# Edits to a minibinder against a hemerythrin domain-containing protein

The target was a hemerythrin domain-containing protein from a Deltaproteobacteria bacterium.

Target sequence: MNATMERLSRQHRDVLGRLAAIESASTDGGDFAEFSAYLAHEVTQHFALEERALFPVLARHLSLVQGPLAVMNAEHVAFGDLLRDLAAAVRGDDHNRQRANVAEIIHLLRDHIAKEDRILFPMAARLLSVTEQGEVDTRAARLAGAELAV

Starting binder sequence: MSLEEAEKIIKEELDDMDIAYQFVLAFPARDEKGRLAPDEILFITHIDGPKGSPSKSPLRGSEEGWLLIEMKSSEATEENIRKTIREAVEKALR

Predicted complex (target, then binder):
Amino acid sequence: MNATMERLSRQHRDVLGRLAAIESASTDGGDFAEFSAYLAHEVTQHFALEERALFPVLARHLSLVQGPLAVMNAEHVAFGDLLRDLAAAVRGDDHNRQRANVAEIIHLLRDHIAKEDRILFPMAARLLSVTEQGEVDTRAARLAGAELAV
Amino acid sequence: MSLEEAEKIIKEELDDMDIAYQFVLAFPARDEKGRLAPDEILFITHIDGPKGSPSKSPLRGSEEGWLLIEMKSSEATEENIRKTIREAVEKALR
């Protein structure tokens, strides 16, 4: 597995750890402002890396409008919607809506990560040439450079 | 057998089993060094479960409905493809 997919998999482990922690806290009627900020920063950047480095190269072999990439992109959109609703619930101090949104986010992210770790990334390792895997890493490095320059 | 023919066979078998699916794809495999593995085919299939109640299927939207299958090209006969997908679906529905 190339360096970018290894980085993405490490980020998956970090996200899964955070989901487990927040799931325990939700049973105690917690405040999810910090979790909302974590999602807005870390998970959004994680999805951007997939959308701008990995998926465009995979799209040479897979359709973006039907199939696994379409499913992944649709789940990224659904995550964005849930995050916006969570942020609104935090601003409105609506704890019942916060818990409901957090539960949906946990379910979505766990299933999304499982599809990538168990199926999509192993498939990509069997589908992409050495040159294409190098291009994924080049795209990922370009994104990191752009973020630092801002 | 072409990759398109293999995809068609899998779709036909899923239909014969009355299984709803989102996609069926076949493509050539590469080894761990990124070189084309000339005698291997990869299939990925996303099944929803039995037709009739796909919105209530335990597999709809779940990673467990995603099936990754590896098969040697020399073994990729219609009979073996149908047998392999049937076995994978039955395992997923347990």

All structures were predicted, and all binding outcomes were computed from them rather than measured.

## 1. F23P

Binder Phe23, in the first strand, rested against target Gly67 and Pro68. F23P was predicted to impair binding severely, and no reliable bound arrangement emerged. Proline removes both the aromatic ring and a backbone hydrogen-bond donor, so packing and strand structure may both have suffered.

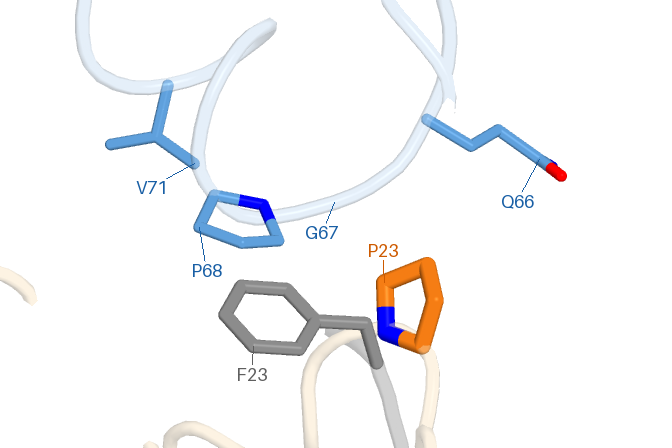
F23P overlaid on the earlier pose, with the old side chain gray, the new one orange, and target Gln66, Gly67, Pro68 and Val71 blue. In every panel, a dashed line is a polar contact in that particular model; only those that persist from model to model count as bonds in the text.

## 2. R30Q+E63M

Binder loop residue Arg30 hydrogen-bonded to target Arg126 and Leu127 and touched Leu128 and Ser129, while binder Glu63 formed a salt bridge with target Arg118. With R30Q+E63M, the modelled interaction got weaker.

Gln30 kept the Leu127 bond but lost those to Arg126, Met63 traded the salt bridge for packing, and binder Glu64 approached the like-charged target Asp111. Either edit could have been responsible.

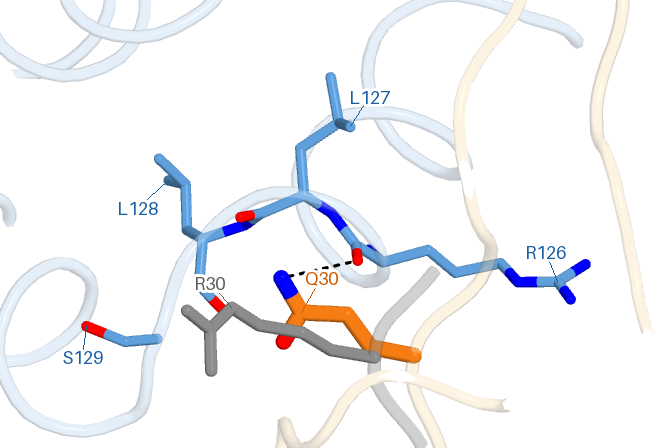
R30Q beside target Arg126, Leu127, Leu128 and Ser129.

## 3. F23D

F23D placed a carboxylate where the binder's ring had covered target Gly67 and Pro68. It was expected to reduce affinity greatly, and the binder could not be placed with confidence. As with proline, the loss of a broad nonpolar surface was a plausible cause.

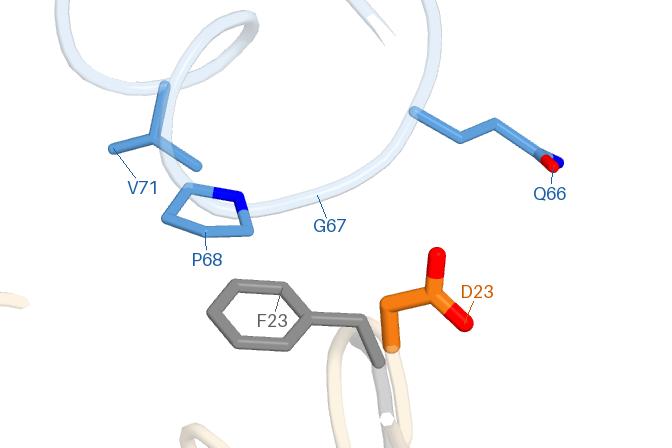
F23D overlaid on the earlier pose, near target Gln66, Gly67, Pro68 and Val71.

## 4. I41F

Binder Ile41, in the second strand, had no consistent contact with the target. I41F left predicted binding essentially unchanged and was not retained. The ring found no steady partner either, which probably explained the tolerance.

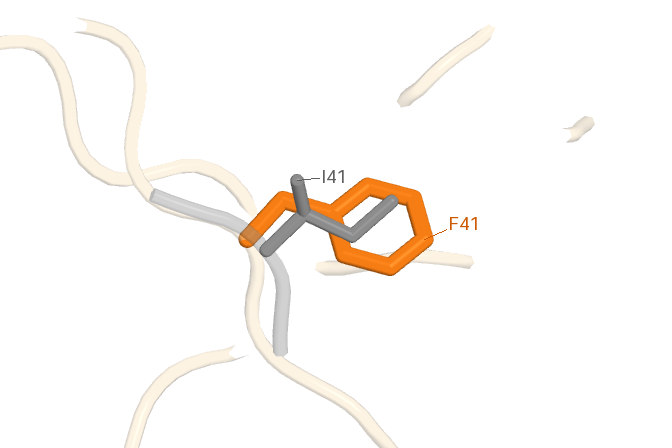
I41F, with no target residue near enough to draw.

## 5. L68H+E70Q

In the binder's third strand, Leu68 lay against target Ile119, and Glu70 paired with target Arg126. L68H+E70Q made the modelled interaction far weaker, leaving no dependable pose. Making a hydrophobic contact more polar and neutralizing a salt bridge could each have been costly, but their effects were not separated.

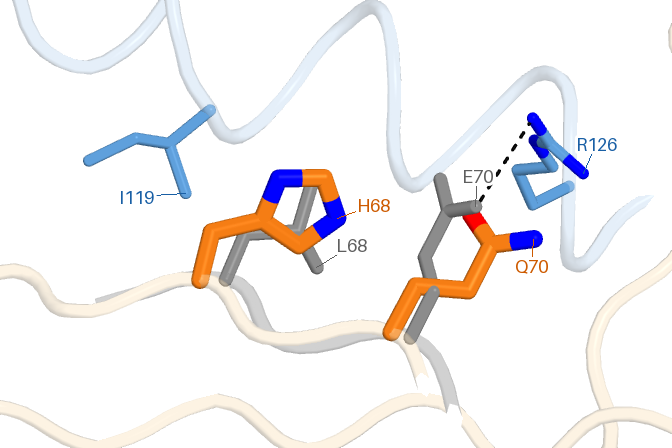
L68H+E70Q with target Ile119 and Arg126.

## 6. G52D+E63A

Binder loop residue Gly52 made no lasting target contact, whereas Glu63 touched target Asp111, Ala114 and Lys115 and paired with Arg118. G52D+E63A was predicted to improve binding and became the incumbent.

Asp52 remained outside the interface. Ala63 gave up the salt bridge but preserved the backbone hydrogen bond to Asp111 and the packing against Ala114 and Lys115, suggesting that a small side chain sufficed.

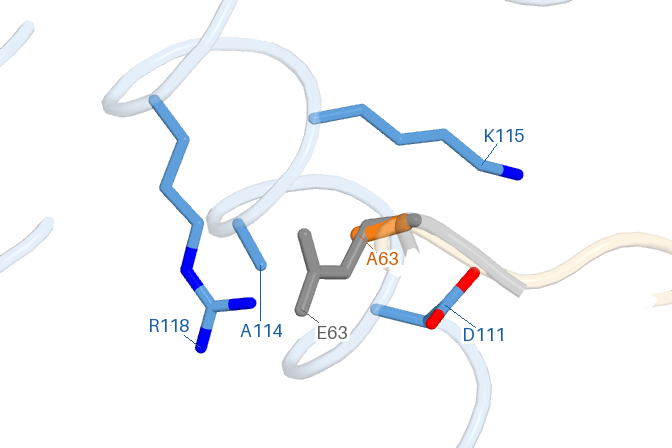
E63A beside target Asp111, Ala114, Lys115 and Arg118.

## 7. A63E

A63E restored the binder's glutamate where alanine had met target Asp111, Ala114 and Lys115, leaving binder Asp52 in place. The edit was expected to reduce affinity, so alanine stayed.

Glu63 regained the salt bridge to target Arg118 but lost the backbone bond to Asp111. This comparison isolated a benefit of alanine, perhaps because a short side chain let the loop settle against the target helix.

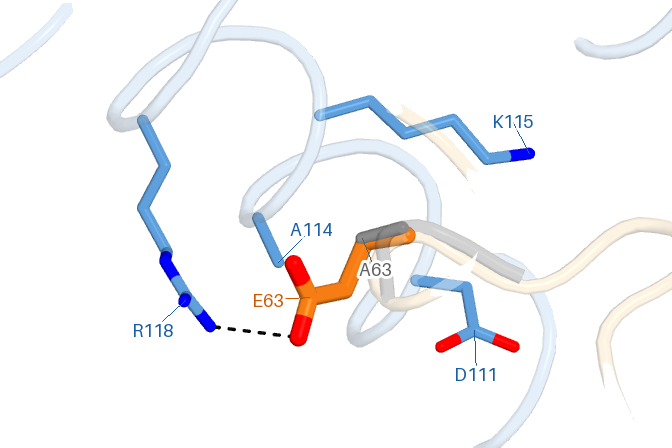
A63E beside target Asp111, Ala114, Lys115 and Arg118.

## 8. W66V

Binder Trp66, in the third strand, spanned target Pro68, Val71, Met72, Lys115 and Ile119. After W66V, the modelled interaction became much weaker, and no credible complex was obtained. Valine was probably too short to cover this largely hydrophobic patch.

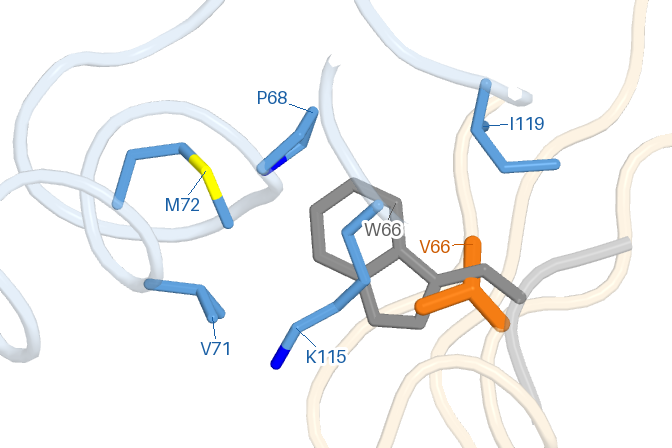
W66V with target Pro68, Val71, Met72, Lys115 and Ile119.

## 9. E40F

Binder Glu40, in the second strand, formed a salt bridge with target Arg126. E40F was expected to enhance affinity and was carried forward.

Phe40 only grazed Arg126, while binder Arg30 lost contact with target Leu128 and binder Ala63 lost its bond to target Asp111. These contacts did not explain the gain.

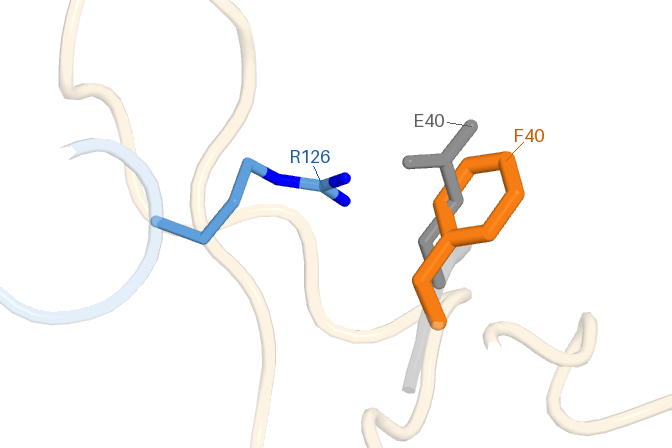
E40F beside target Arg126.

## 10. K33R

Binder loop residue Lys33 just reached target Val130. K33R made no appreciable difference to predicted affinity, and the incumbent stood. Arg33 remained equally peripheral, as seemed reasonable for a charge-preserving edit, although binder Ala29 gained contact with target Arg126 and binder Ala63 recovered its bond to target Asp111.

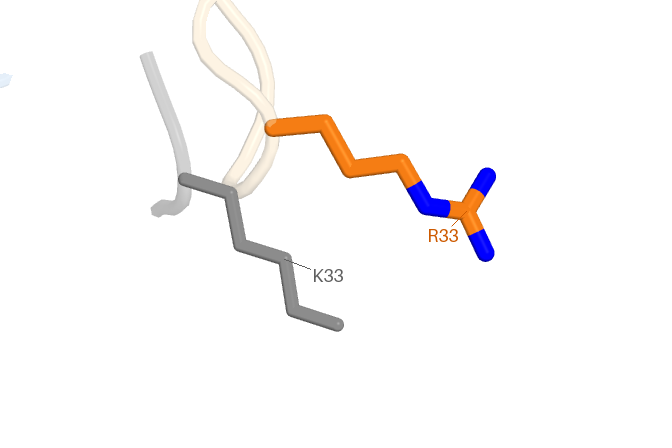
K33R, with no target residue within drawing distance.

## 11. W66F

W66F put a smaller aromatic ring on the patch that binder Trp66 covered, around target Val71, Met72 and Ile119. The edit was predicted to impair binding. Phe66 reached the same target residues, but presumably covered them less fully. Together with the valine result, this suggested a preference for a large aromatic side chain.

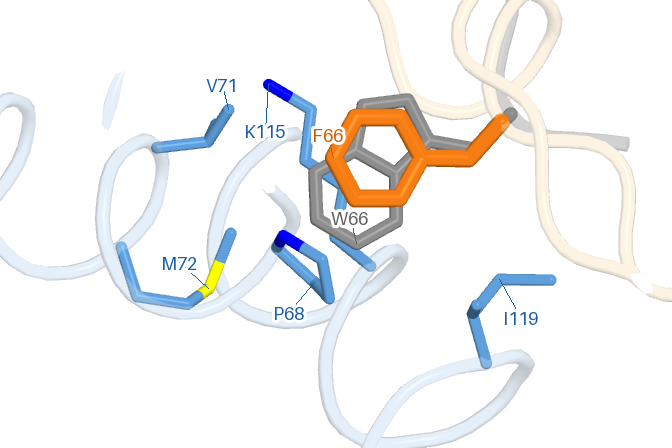
W66F with target Pro68, Val71, Met72, Lys115 and Ile119.

## 12. H46I

Binder His46, in the second strand, made only marginal contact with target Val71. With H46I, the modelled interaction got stronger, giving a new incumbent.

Ile46 had no steady target contact, but the interface rearranged. Binder Asp39 gained a salt bridge to target Arg126, which binder Ile41 now also touched. Binder Phe23 exchanged target Pro68 for Gln66, and binder Ile44 left target Ile119 and Met123. The benefit was probably indirect, perhaps reflecting isoleucine's preference for strands.

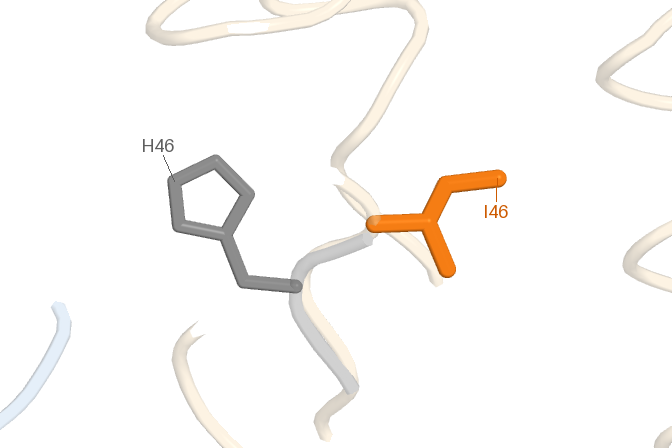
H46I, with the old binder overlaid on the new pose and no target residue close enough to show.

## 13. A29Q

Binder loop residue Ala29 lightly brushed target Arg126. A29Q was expected to reduce affinity. Gln29 lay against Arg126, while that residue's salt bridge with binder Asp39 disappeared, so the longer side chain may have displaced a more useful partner.

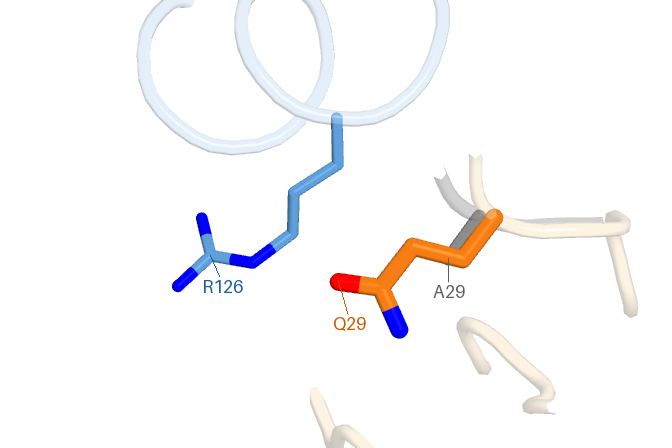
A29Q beside target Arg126.

## 14. G34Y+L67Q

Binder Gly34, in a loop, skimmed target Ser129 and Val130, and binder Leu67, in the third strand, scarcely reached target Ile119. G34Y+L67Q was predicted to impair binding greatly.

Tyr34 met Ser129 and Gln67 remained marginal, but binder Asp39 and Ile41 both lost target Arg126. Reduced loop flexibility or poorer packing within the binder could have contributed, and neither edit was tested alone.

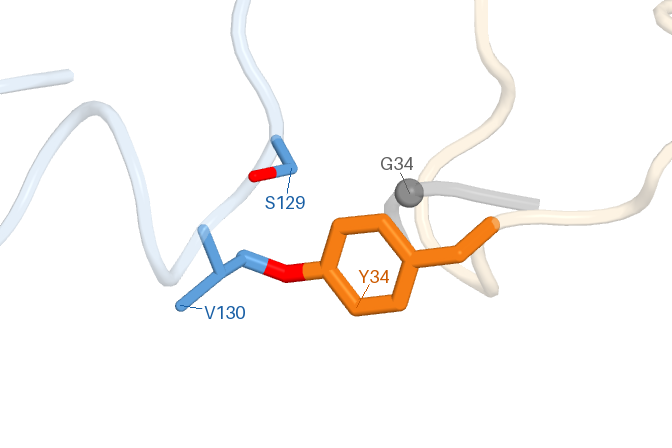
G34Y near target Ser129 and Val130, with the old binder overlaid on the new pose.

## 15. R30Q+A63L

Binder Arg30 engaged the target from Arg126 to Ser129, while binder Ala63 sat against target Ala114 and Lys115. Under R30Q+A63L, the modelled interaction grew far weaker.

Gln30 kept the hydrogen bonds but lost target Leu128, Leu63 added contact with target Arg118, and binder Leu68 lost target Pro122. These modest shifts did not readily explain so large a decline. As in trial 2, losing arginine and having a long nonpolar residue at position 63 were confounded.

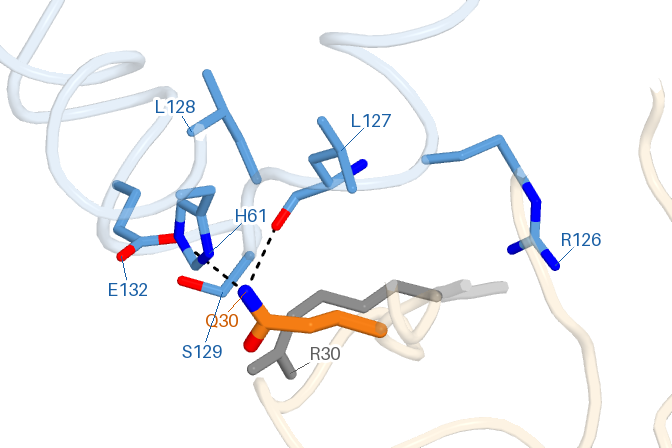
R30Q with target His61, Arg126, Leu127, Leu128, Ser129 and Glu132.

## 16. L67W

L67W enlarged a binder residue that lay at the fringe of target Ile119. It was expected to reduce affinity. Trp67 engaged Ile119 no more closely, binder Asp39 lost target Arg126, and binder Ile41 lost target Arg126 and Leu127. The bulk may have shifted the sheet, at a cost that new packing by binder Arg30, Leu42 and Ile44 did not offset.

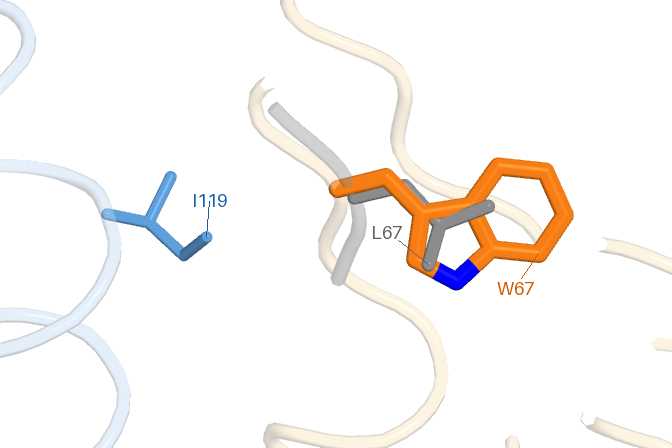
L67W beside target Ile119.

## 17. L68Y+E70F

Binder Leu68 contacted target Ile119, Pro122 and Met123, and binder Glu70 formed a salt bridge with target Arg126. L68Y+E70F was predicted to impair binding.

Tyr68 lost Met123, and Phe70 touched Arg126 without a complementary charge. Binder Asp39 also lost its bridge, so depriving Arg126 of acidic partners was a possible cause, alongside a poorer fit at position 68.

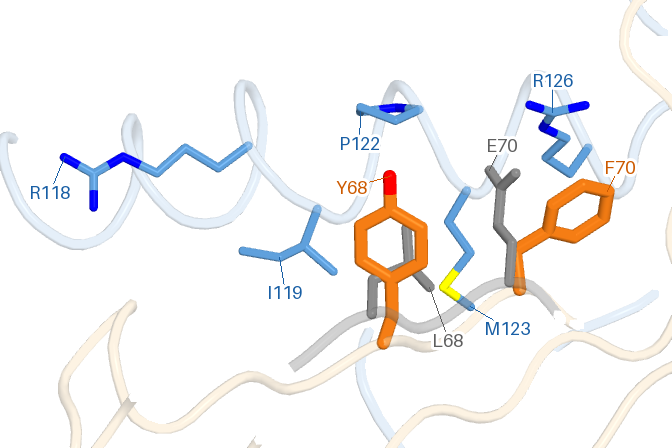
L68Y+E70F with target Arg118, Ile119, Pro122, Met123 and Arg126.

## 18. L68F

L68F changed only the binder leucine facing target Ile119, Pro122 and Met123. The modelled interaction got weaker. Phe68 kept those partners, but binder Asp39 and Ile41 parted from target Arg126, suggesting that the rigid ring altered how the binder sat.

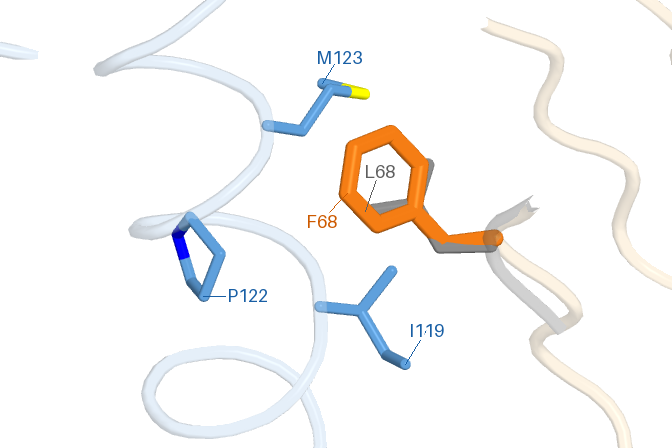
L68F with target Ile119, Pro122 and Met123.

## The best design and the target's preferences

The best design carried E40F+H46I+G52D+E63A. Its interface was predicted with confidence, and its modelled interaction was far stronger than that of the starting design.

Final binder sequence: MSLEEAEKIIKEELDDMDIAYQFVLAFPARDEKGRLAPDFILFITIIDGPKDSPSKSPLRGSAEGWLLIEMKSSEATEENIRKTIREAVEKALR

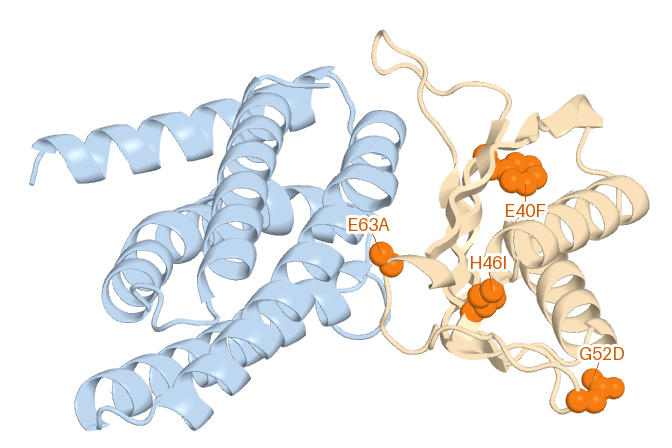
The final complex, with the target pale blue, the binder pale orange, and side chains that differ from the start shown as orange spheres.

The predictions favored a hydrophobic binder face built on Phe23 against target Gln66 and Gly67, Trp66 across the patch around target Val71, Met72 and Ile119, and Leu68 against target Ile119, Pro122 and Met123. Binder Phe27 and Phe43 extended this face but were never edited. Around target Arg126, the preferred arrangement combined acidic binder Asp39 and Glu70 with packing by Ile41 and backbone hydrogen bonds from Arg30, although positions 30 and 70 were edited only alongside others. Binder position 63 did best with a small alanine, and hydrophobic Phe40 and Ile46 helped despite little direct contact. Asp52 had no separately established benefit.

The predictions argued against proline or aspartate at binder position 23, smaller side chains at 66, aromatic rings at 68, and added bulk at 29 or 67. They did not reward every salt bridge, since the glutamates at 40 and 63 were better replaced, but every variant that lost the bridge between binder Asp39 and target Arg126 was predicted to bind more weakly.